The target was the Holliday junction resolvase RecU from Eubacteriales.

Target sequence: MSNKSTGTAFEREFSQMLSDNGFWAHCLSDNRNGQPFDVIAARNGATYVFDCKDCQGDAFLLSRIEENQHNAMTLWSMTGNKQGLFVVRIQETVIIVPHRMLTIMKENGSKQVRYKELLRCGRTFNQWMEHQNKLDKQVTQCR

Starting nanobody, numbered sequentially like the target: QVQLQESGGGLVQPGGSLRLSCAASGTPYSLLEMGWYRQAPGKERELVASITSDGSTKYAESVEGRFTISRDNVKNTLYLQMNSLKPEDTAMYYCRDEIFDSWGQGTQVTVSS

A model of the two together, with the target as the first chain:
């Protein structure tokens, strides 16, 4: 796959999944070597940044979280925004994992996270959307 | 899928003590960063105390030395020991999972003569 757009195929697919669920979403795929995030999206007053990892096999290698990605997500979280998210496609499942969860696992000595563990330490896309809908209702009902 | 339920609130006189509990379910609790927040009427929620997965703690200046956050990774429970309570501590207290951004429903603490 020598086309730059094929290196962003999953990023575009994920961006479309967000758009289909009422997010404004934008894929930053054209500058992949220098981009701190792959997708930025917003809905209902909240903004999210995502890094997409398309995995073959049964394990997500934590070394795939590059130092610049880690640093960018850390700085992003310090701005008062919700933490950055890693979107891992593995075993034909899209699992959204908070940056902080992956950082904790790496600090605890993990070098990889297998599919079943990702399911426990993240949310499938549908679970993540369900949680987002609950957050929207709580804000609206409490105010 | 984290679910959080607080308990232990109530009415107490100034100088008294209470211990709040937060039962967690639905995720590997031992990996979570957890926090207690409070919200007095007409004010924004504020952080009271937080604890990392390895046990490091942070406290708001207004409660340092009086409140102690702790966790029991066997019982999947977060605690807030509140000593030397003041009327200014009156608020709804919330448990929060800092990793997945899940909140409990809250427990009321009222410090009054």
């Amino acid at each position: 796959m020598s086309n730059k757009s094929t290196g962003t195929a999953f990023e575009r697919e994920f961006s479309q999944m967000l758009s289909d669920n009422g997010f404004w979403a934008h894929c930053l795929s054209d500058n992949r070597n220098g981009q701190p995030f792959d997708v930025i999206a917003a809905r209902n007053g909240a903004t999210y940044v995502f890094d997409c990892k398309d995995c073959q096999g049964d394990a997500f290698l934590l070394s795939r979280i590059e130092e610049n990605q880690h640093n960018a997500m850390t700085l992003w979280s310090m701005t008062g925004n919700k933490q950055g998210l890693f979107v891992v496609r593995i075993q034909e499942t899209v699992i959204i994992v908070p940056h902080r969860m992956l950082t904790i696992m790496k600090e605890n000595g993990s070098k990889q996270v297998r599919y079943k563990e990702l399911l426990r330490c993240g949310r499938t896309f549908n679970q993540w959307m369900e949680h987002q809908n609950k957050l929207d209702k709580q804000v609206t009902q409490c105010r | 899928q984290v679910q959080l339920q607080e308990s232990g609130g109530g009415l107490v006189q100034p100088g008294g003590s209470l211990r709040l509990s937060c039962a967690a379910s639905g995720t590997p609790y031992s990996l979570l960063e957890m926090g207690w927040y409070r919200q007095a009427p007409g004010k924004e929620r504020e952080l009271v105390a937080s604890i990392t997965s390895d046990g490091s703690t942070k406290y708001a200046e207004s409660v340092e030395g009086r409140f102690t956050i702790s966790r029991d990774n066997v019982k999947n429970t977060l605690y807030l020991q509140m000593n030397s309570l003041k009327p200014e501590d009156t608020a709804m207290y919330y448990c929060r999972d800092e990793i997945f951004d899940s909140w409990g429903q809250g427990t009321q603490v009222t410090v009054s003569s």

All structures and outcomes described here were computed by a predictive model, not measured, and real binding may differ.

The interaction made by the S30M/L31Y design gained predicted strength over the starting nanobody. In CDR1, L31 had rested against the target's M101 alone, whereas Y31 also reached I104, M105 and N108. The broad aromatic ring probably covered more of this largely nonpolar helical surface. S30 had made no lasting contact and M30 only grazed the target's N108, so the tyrosine was the likelier contributor, although the substitutions were not separated. This design became the reference.

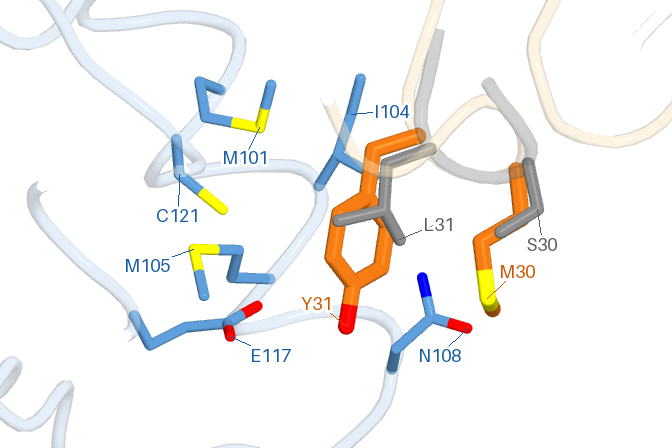
S30M/L31Y beside the target's M101, I104, M105 and N108, with old side chains in gray, new ones in orange and target residues in blue. These views use one predicted model apiece and draw its polar contacts as dashes; the discussion ignores those that don't recur across predictions.

The modelled interface after S53I/D101V was far less stable than that of the reference, and no reliable binding arrangement emerged. S53 in CDR2 had only brushed the target's I104, but D101 in CDR3 had formed a salt bridge with K82 and a backbone hydrogen bond to H131. Valine cannot pair with a lysine's charge, which offered one explanation, though the bulkier I53 may also have interfered.

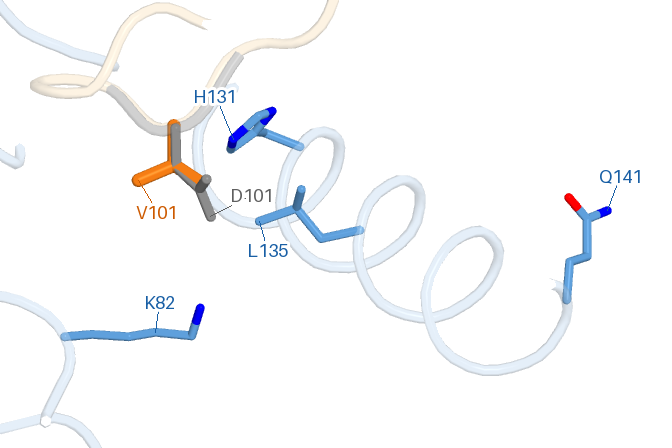
D101V with the target's K82, H131, L135 and Q141.

The next design, E33F/I99V, was predicted to worsen binding greatly. The binder's E33 had lain against the target's R100 and I104, forming a salt bridge with the arginine. Its I99 had packed against P98, R100 and M101 while hydrogen bonding to Q83 through the backbone. The model could not place the variant with confidence. A lost charge pair and a shorter nonpolar side chain were both plausible causes.

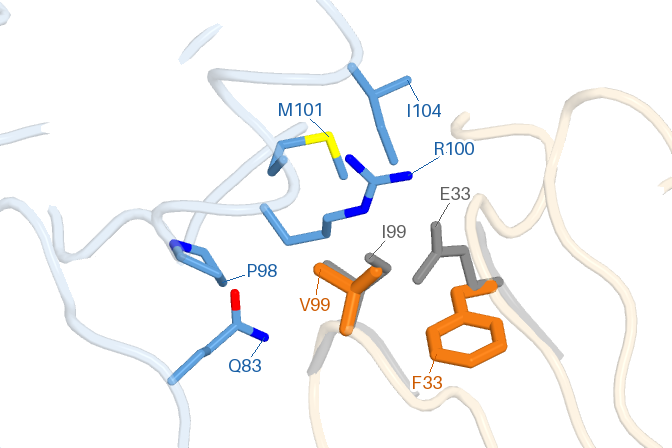
E33F/I99V laid onto the reference pose, near the target's Q83, P98, R100, M101 and I104.

For E33Y/F100Y, the computed effect on binding was strongly unfavorable, again leaving no dependable pose. Tyrosine at binder position 33 could not reproduce the salt bridge to the target's R100. In CDR3, F100 had packed against the target's P98, M101, C121, G122 and R123, and an added hydroxyl might have been difficult to accommodate there. Either substitution could have been responsible.

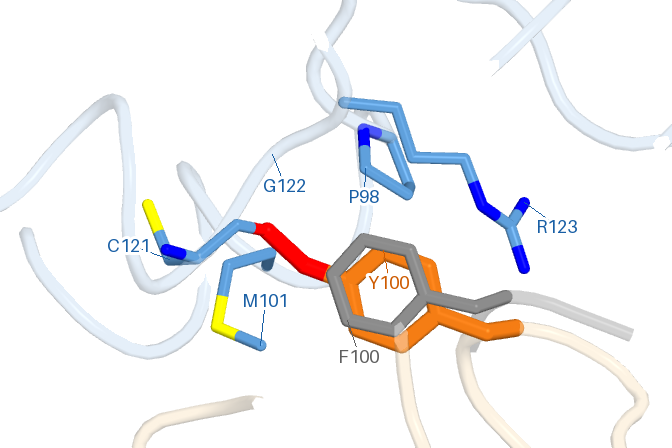
F100Y among the target's P98, M101, C121, G122 and R123.

With T27L, predicted binding came out weaker than for the reference. T27 in CDR1 had hydrogen bonded to the backbone of the target's R120, whereas leucine, which has no hydroxyl, made only glancing contact with that residue. The binder's Y31 also lost its packing on M105, and its R96 came close to the target's like-charged K82. New contact between the binder's D101 and the target's L135 apparently did not compensate.

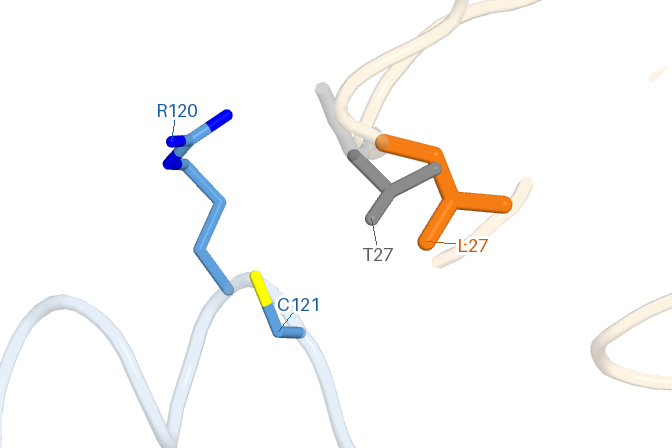
T27L next to the target's R120 and C121.

With Y31S/I99L in place, binding to the target was expected to be much weaker, and the model found no convincing complex. Serine was too small to span the target surface from M101 to N108 as Y31 had done. Leucine kept the volume of I99 but moved its branch point, potentially altering the fit against the target's P98, R100 and M101. Their separate costs could not be told apart in this design.

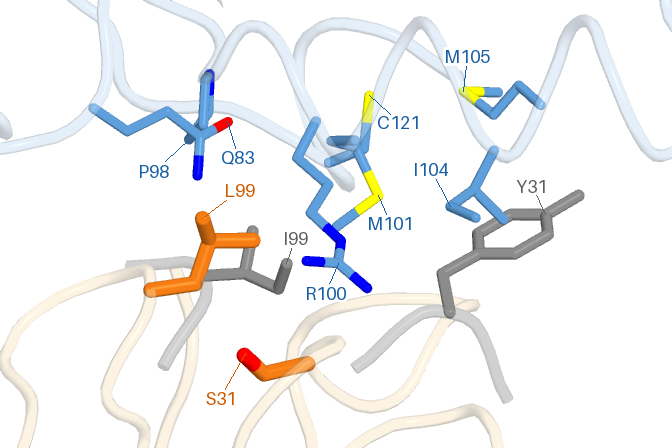
Y31S/I99L with target residues including P98, R100, M101, I104 and M105.

The interaction made by the F100L design gained strength over the reference in the prediction. L100 kept the packing on the target's P98 and M101 and the backbone hydrogen bond to R123. It gave up the phenylalanine's packing on C121, G122 and R123, along with the backbone bond to H131. These losses did not explain the gain, though a smaller, more flexible side chain may have settled more easily into the site. F100L was carried forward in the new reference.

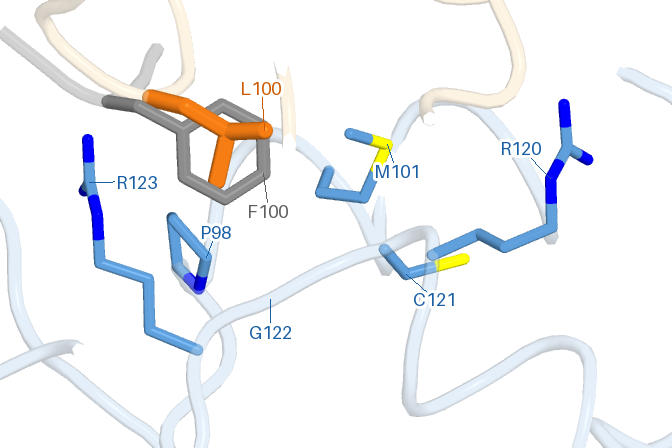
F100L with the target's P98, M101 and the stretch from R120 to R123.

After D101A, the predicted interface was far less stable, with no trustworthy pose. In the current reference, the binder's D101 had shown only a backbone hydrogen bond to the target's H131, which alanine could in principle also make, so that contact did not account for the result. The aspartate had paired with the target's K82 in earlier models, however. Together with the design containing D101V, this suggested that its negative charge mattered.

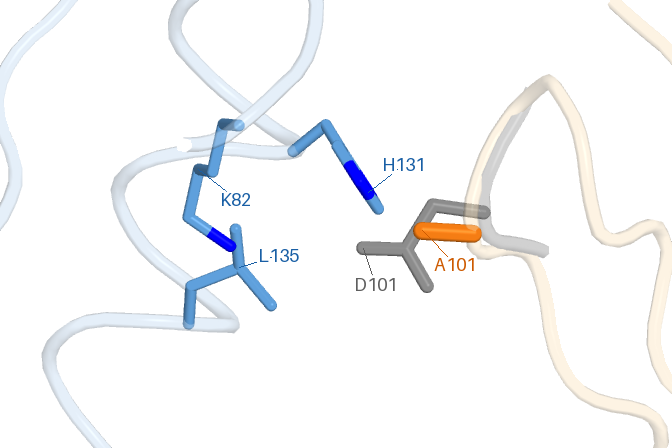
D101A laid onto the reference pose, near the target's K82, H131 and L135.

The D54N/E98T design improved binding in the model. Neither D54 nor N54 in CDR2 made steady contact with the target, and T98 in CDR3 merely skimmed the target's Q83, as E98 had. Direct contacts therefore gave no explanation. Both substitutions removed a negative charge, so an effect on overall electrostatics or loop conformation was possible. Both were retained in the new reference.

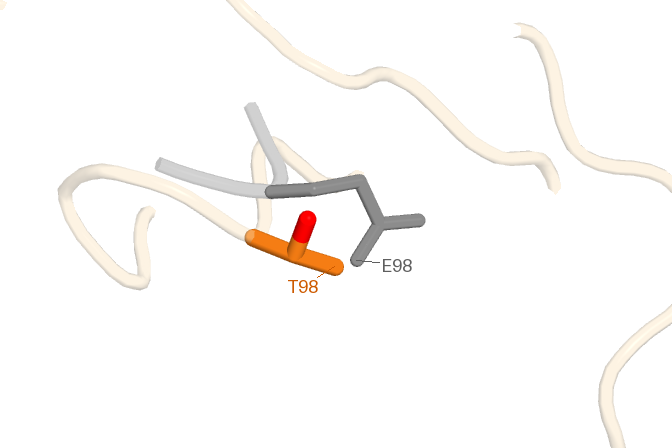
E98T, with no target residue close enough to be drawn.

The predicted effect of T27Y on binding was unfavorable. The binder's T27 had been hydrogen bonded to the target's R120, with backbone groups on both sides taking part. Y27 exchanged this for packing against E117, R120 and C121, and the binder's Q1 lost contact with the target's Q127. As with leucine, a larger side chain seemed a poor substitute for a small polar one positioned against the target's backbone.

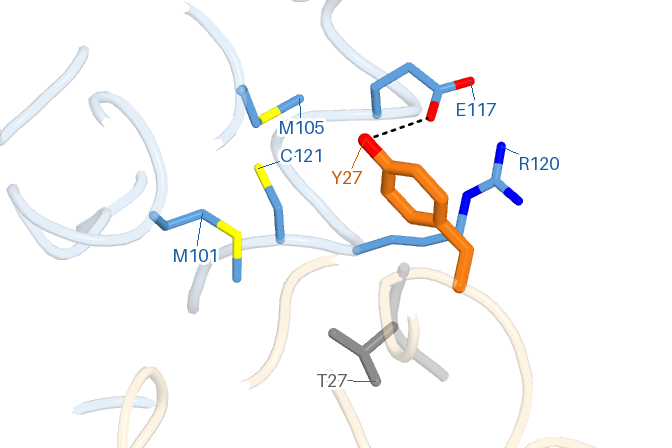
T27Y with target residues including E117, R120 and C121.

With L100V/S102W, computed binding came out much weaker than for the reference, and the nanobody could not be positioned reliably. Valine shortened the side chain that had reached the target's P98 and M101. Tryptophan put a large ring system where S102 in CDR3 had hydrogen bonded to the target's R123. Poorer packing, crowding and the missing hydroxyl could each have contributed.

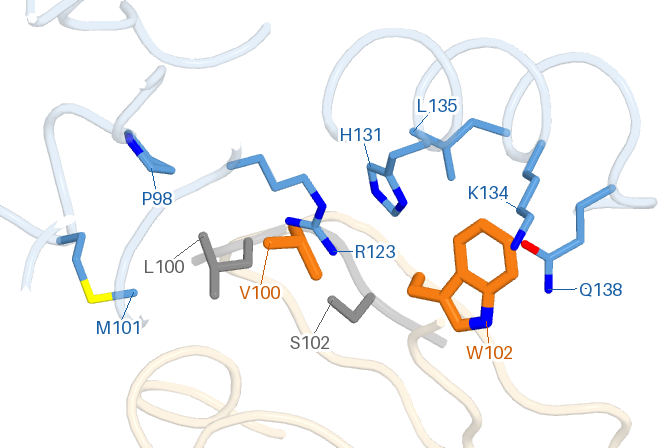
L100V/S102W with target residues including P98, M101, R123 and H131.

With Y31W/T98S in place, modelled binding was weaker than for the reference. W31 still packed against the target's M101, I104 and N108, but no longer against M105. S98 touched the target's Q83 as lightly as T98 had. The visible change was thus at binder position 31, where the larger ring may have matched the helix less well, although an indirect effect of serine could not be excluded.

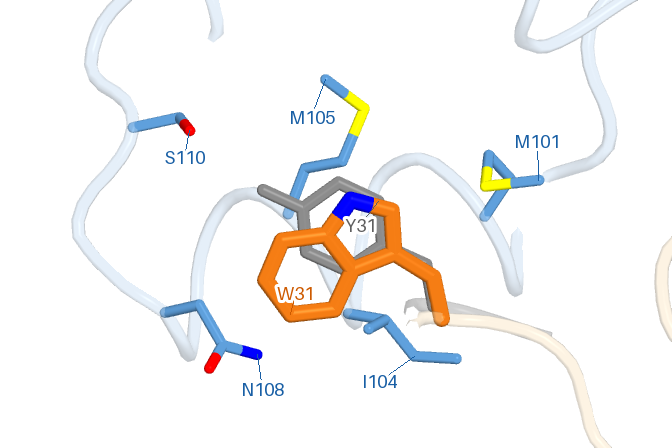
Y31W against the target's M101, I104, M105, N108 and S110.

The interaction made by the E33Y design lost a great deal of predicted strength against the reference. No credible pose remained once the binder's E33, the salt bridge partner of the target's R100, had been replaced. Here the substitution stood alone, so the loss could be assigned to this position. All the designs with an aromatic residue there had fared similarly, suggesting a need for the carboxylate, too little room for a ring, or both.

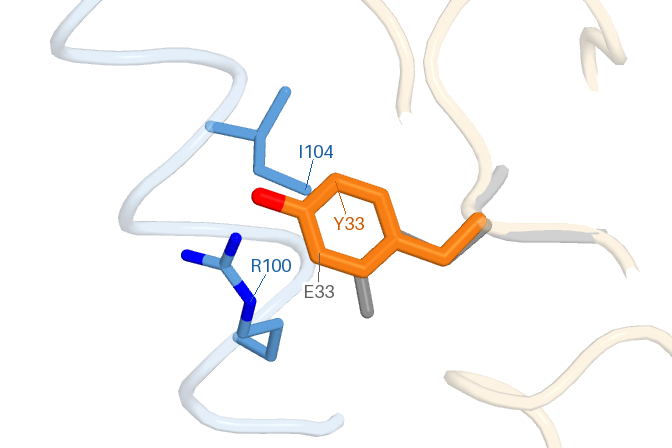
E33Y laid onto the reference pose, beside the target's R100 and I104.

The computed interface after Y31H/L100I was much less stable, and the nanobody shifted on the target. The smaller, more polar H31 kept none of the tyrosine's steady contacts. I100 retained the target's M101 and the backbone bond to R123 but lost P98. In CDR1, T27 also lost its backbone hydrogen bond to the target's R120, and P28 came away from M101 and R120. The disturbance reached both loops and could not be traced to one substitution.

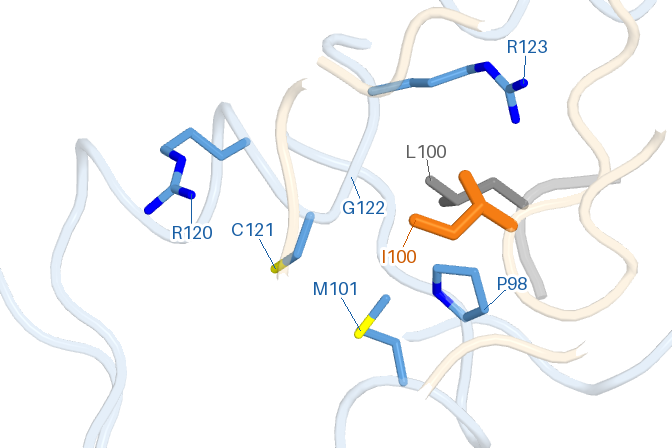
L100I with the target's P98, M101 and residues R120 to R123.

S102F was expected to worsen binding. Phenylalanine packed against the target's R123 where serine had hydrogen bonded to it. The binder gained packing from E33 to R100 and from L100 to C121, plus a hydrogen bond from D101 to H131. However, its Q1 left the target's Q127, T27 lost its bond to the R120 backbone, and Y31 left M101. The ring may have been accommodated at the expense of the CDR1 contacts.

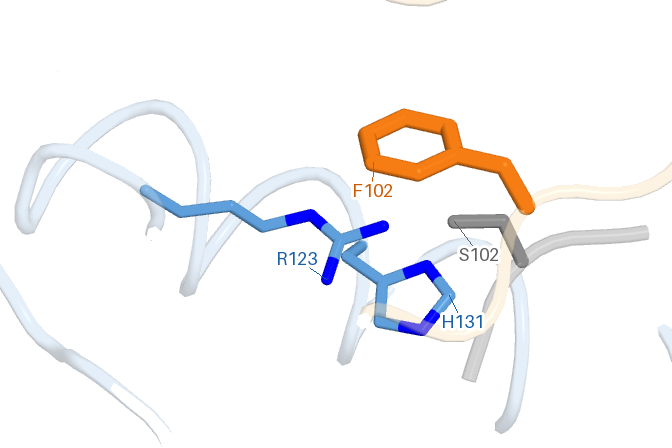
S102F beside the target's R123 and H131.

For I99L, the modelled effect on binding was unfavorable. Like isoleucine, L99 packed against the target's R100 and M101 and made a backbone hydrogen bond to Q83. The binder's L100 gained a backbone bond to H131, while its P28 lost contact with M101. These modest changes did not clearly explain the outcome, but they left open a preference for isoleucine's particular shape.

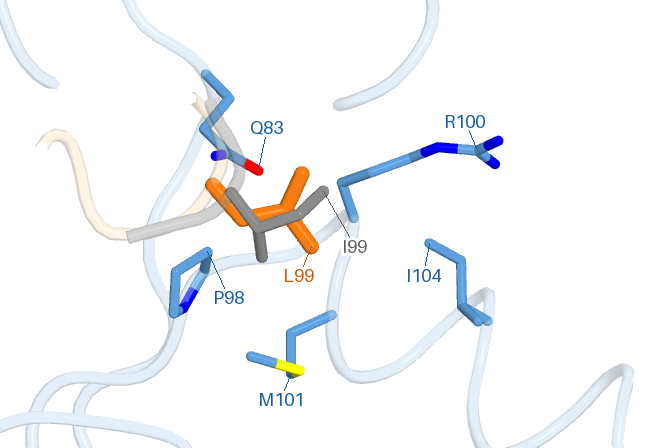
I99L with the target's Q83, P98, R100, M101 and I104.

With S53Y/L100Y, predicted binding came out far weaker than for the reference. Where S53 had hardly touched the target's I104, Y53 packed against it and hydrogen bonded to E107 and N108. Y100 kept the leucine's contacts and added packing and a hydrogen bond at C121, plus a backbone bond to H131. The binder's Q1 and D101 also gained packing. Yet T27 lost its backbone bond to the target's R120, and P28 left M101 and C121. The added contacts may have come at the cost of seating CDR1 properly.

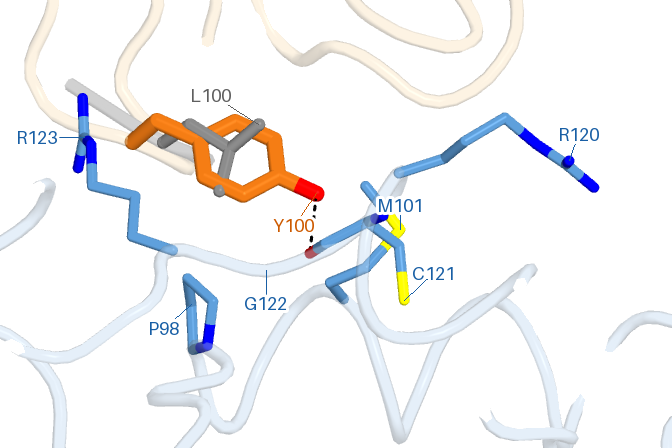
L100Y with the target's P98, M101, R120, C121, G122 and R123.

The best design overall combined S30M, L31Y, D54N, E98T and F100L. It was predicted to bind far better than the starting nanobody, with a confidently modelled interface.

Final sequence: QVQLQESGGGLVQPGGSLRLSCAASGTPYMYLEMGWYRQAPGKERELVASITSNGSTKYAESVEGRFTISRDNVKNTLYLQMNSLKPEDTAMYYCRDTILDSWGQGTQVTVSS

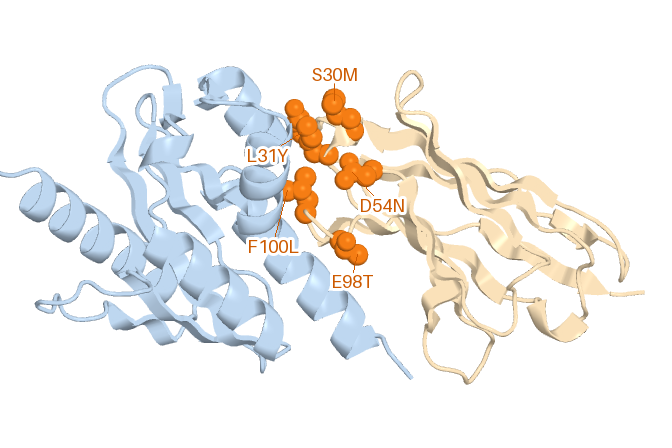
The final complex, with the target in pale blue, the binder in pale orange and side chains that differ from the start as orange spheres.

The predictions favored a binder that gathered nonpolar side chains around the target's M101: P28 and Y31 from CDR1, and I99 and L100 from CDR3. Tyrosine appeared best at position 31, extending across the target's I104, M105 and N108. Isoleucine was preferred to leucine at 99, and leucine to phenylalanine at 100.

Around this patch, the models favored charged and small polar binder residues. E33 paired with the target's R100 and D101 with K82, while T27 hydrogen bonded to the R120 backbone and S102 to R123. Backbone bonds from binder positions 99, 100 and 101 to the target's Q83, R123 and H131 also held CDR3. M30, N54 and T98 belonged to favorable pairs of substitutions, but had no established individual role.

The predictions argued most strongly against replacing the binder's acidic residues at 33 and 101. They also disfavored bulky side chains at 27 and 102, and additional contacts that came with a loosening of CDR1.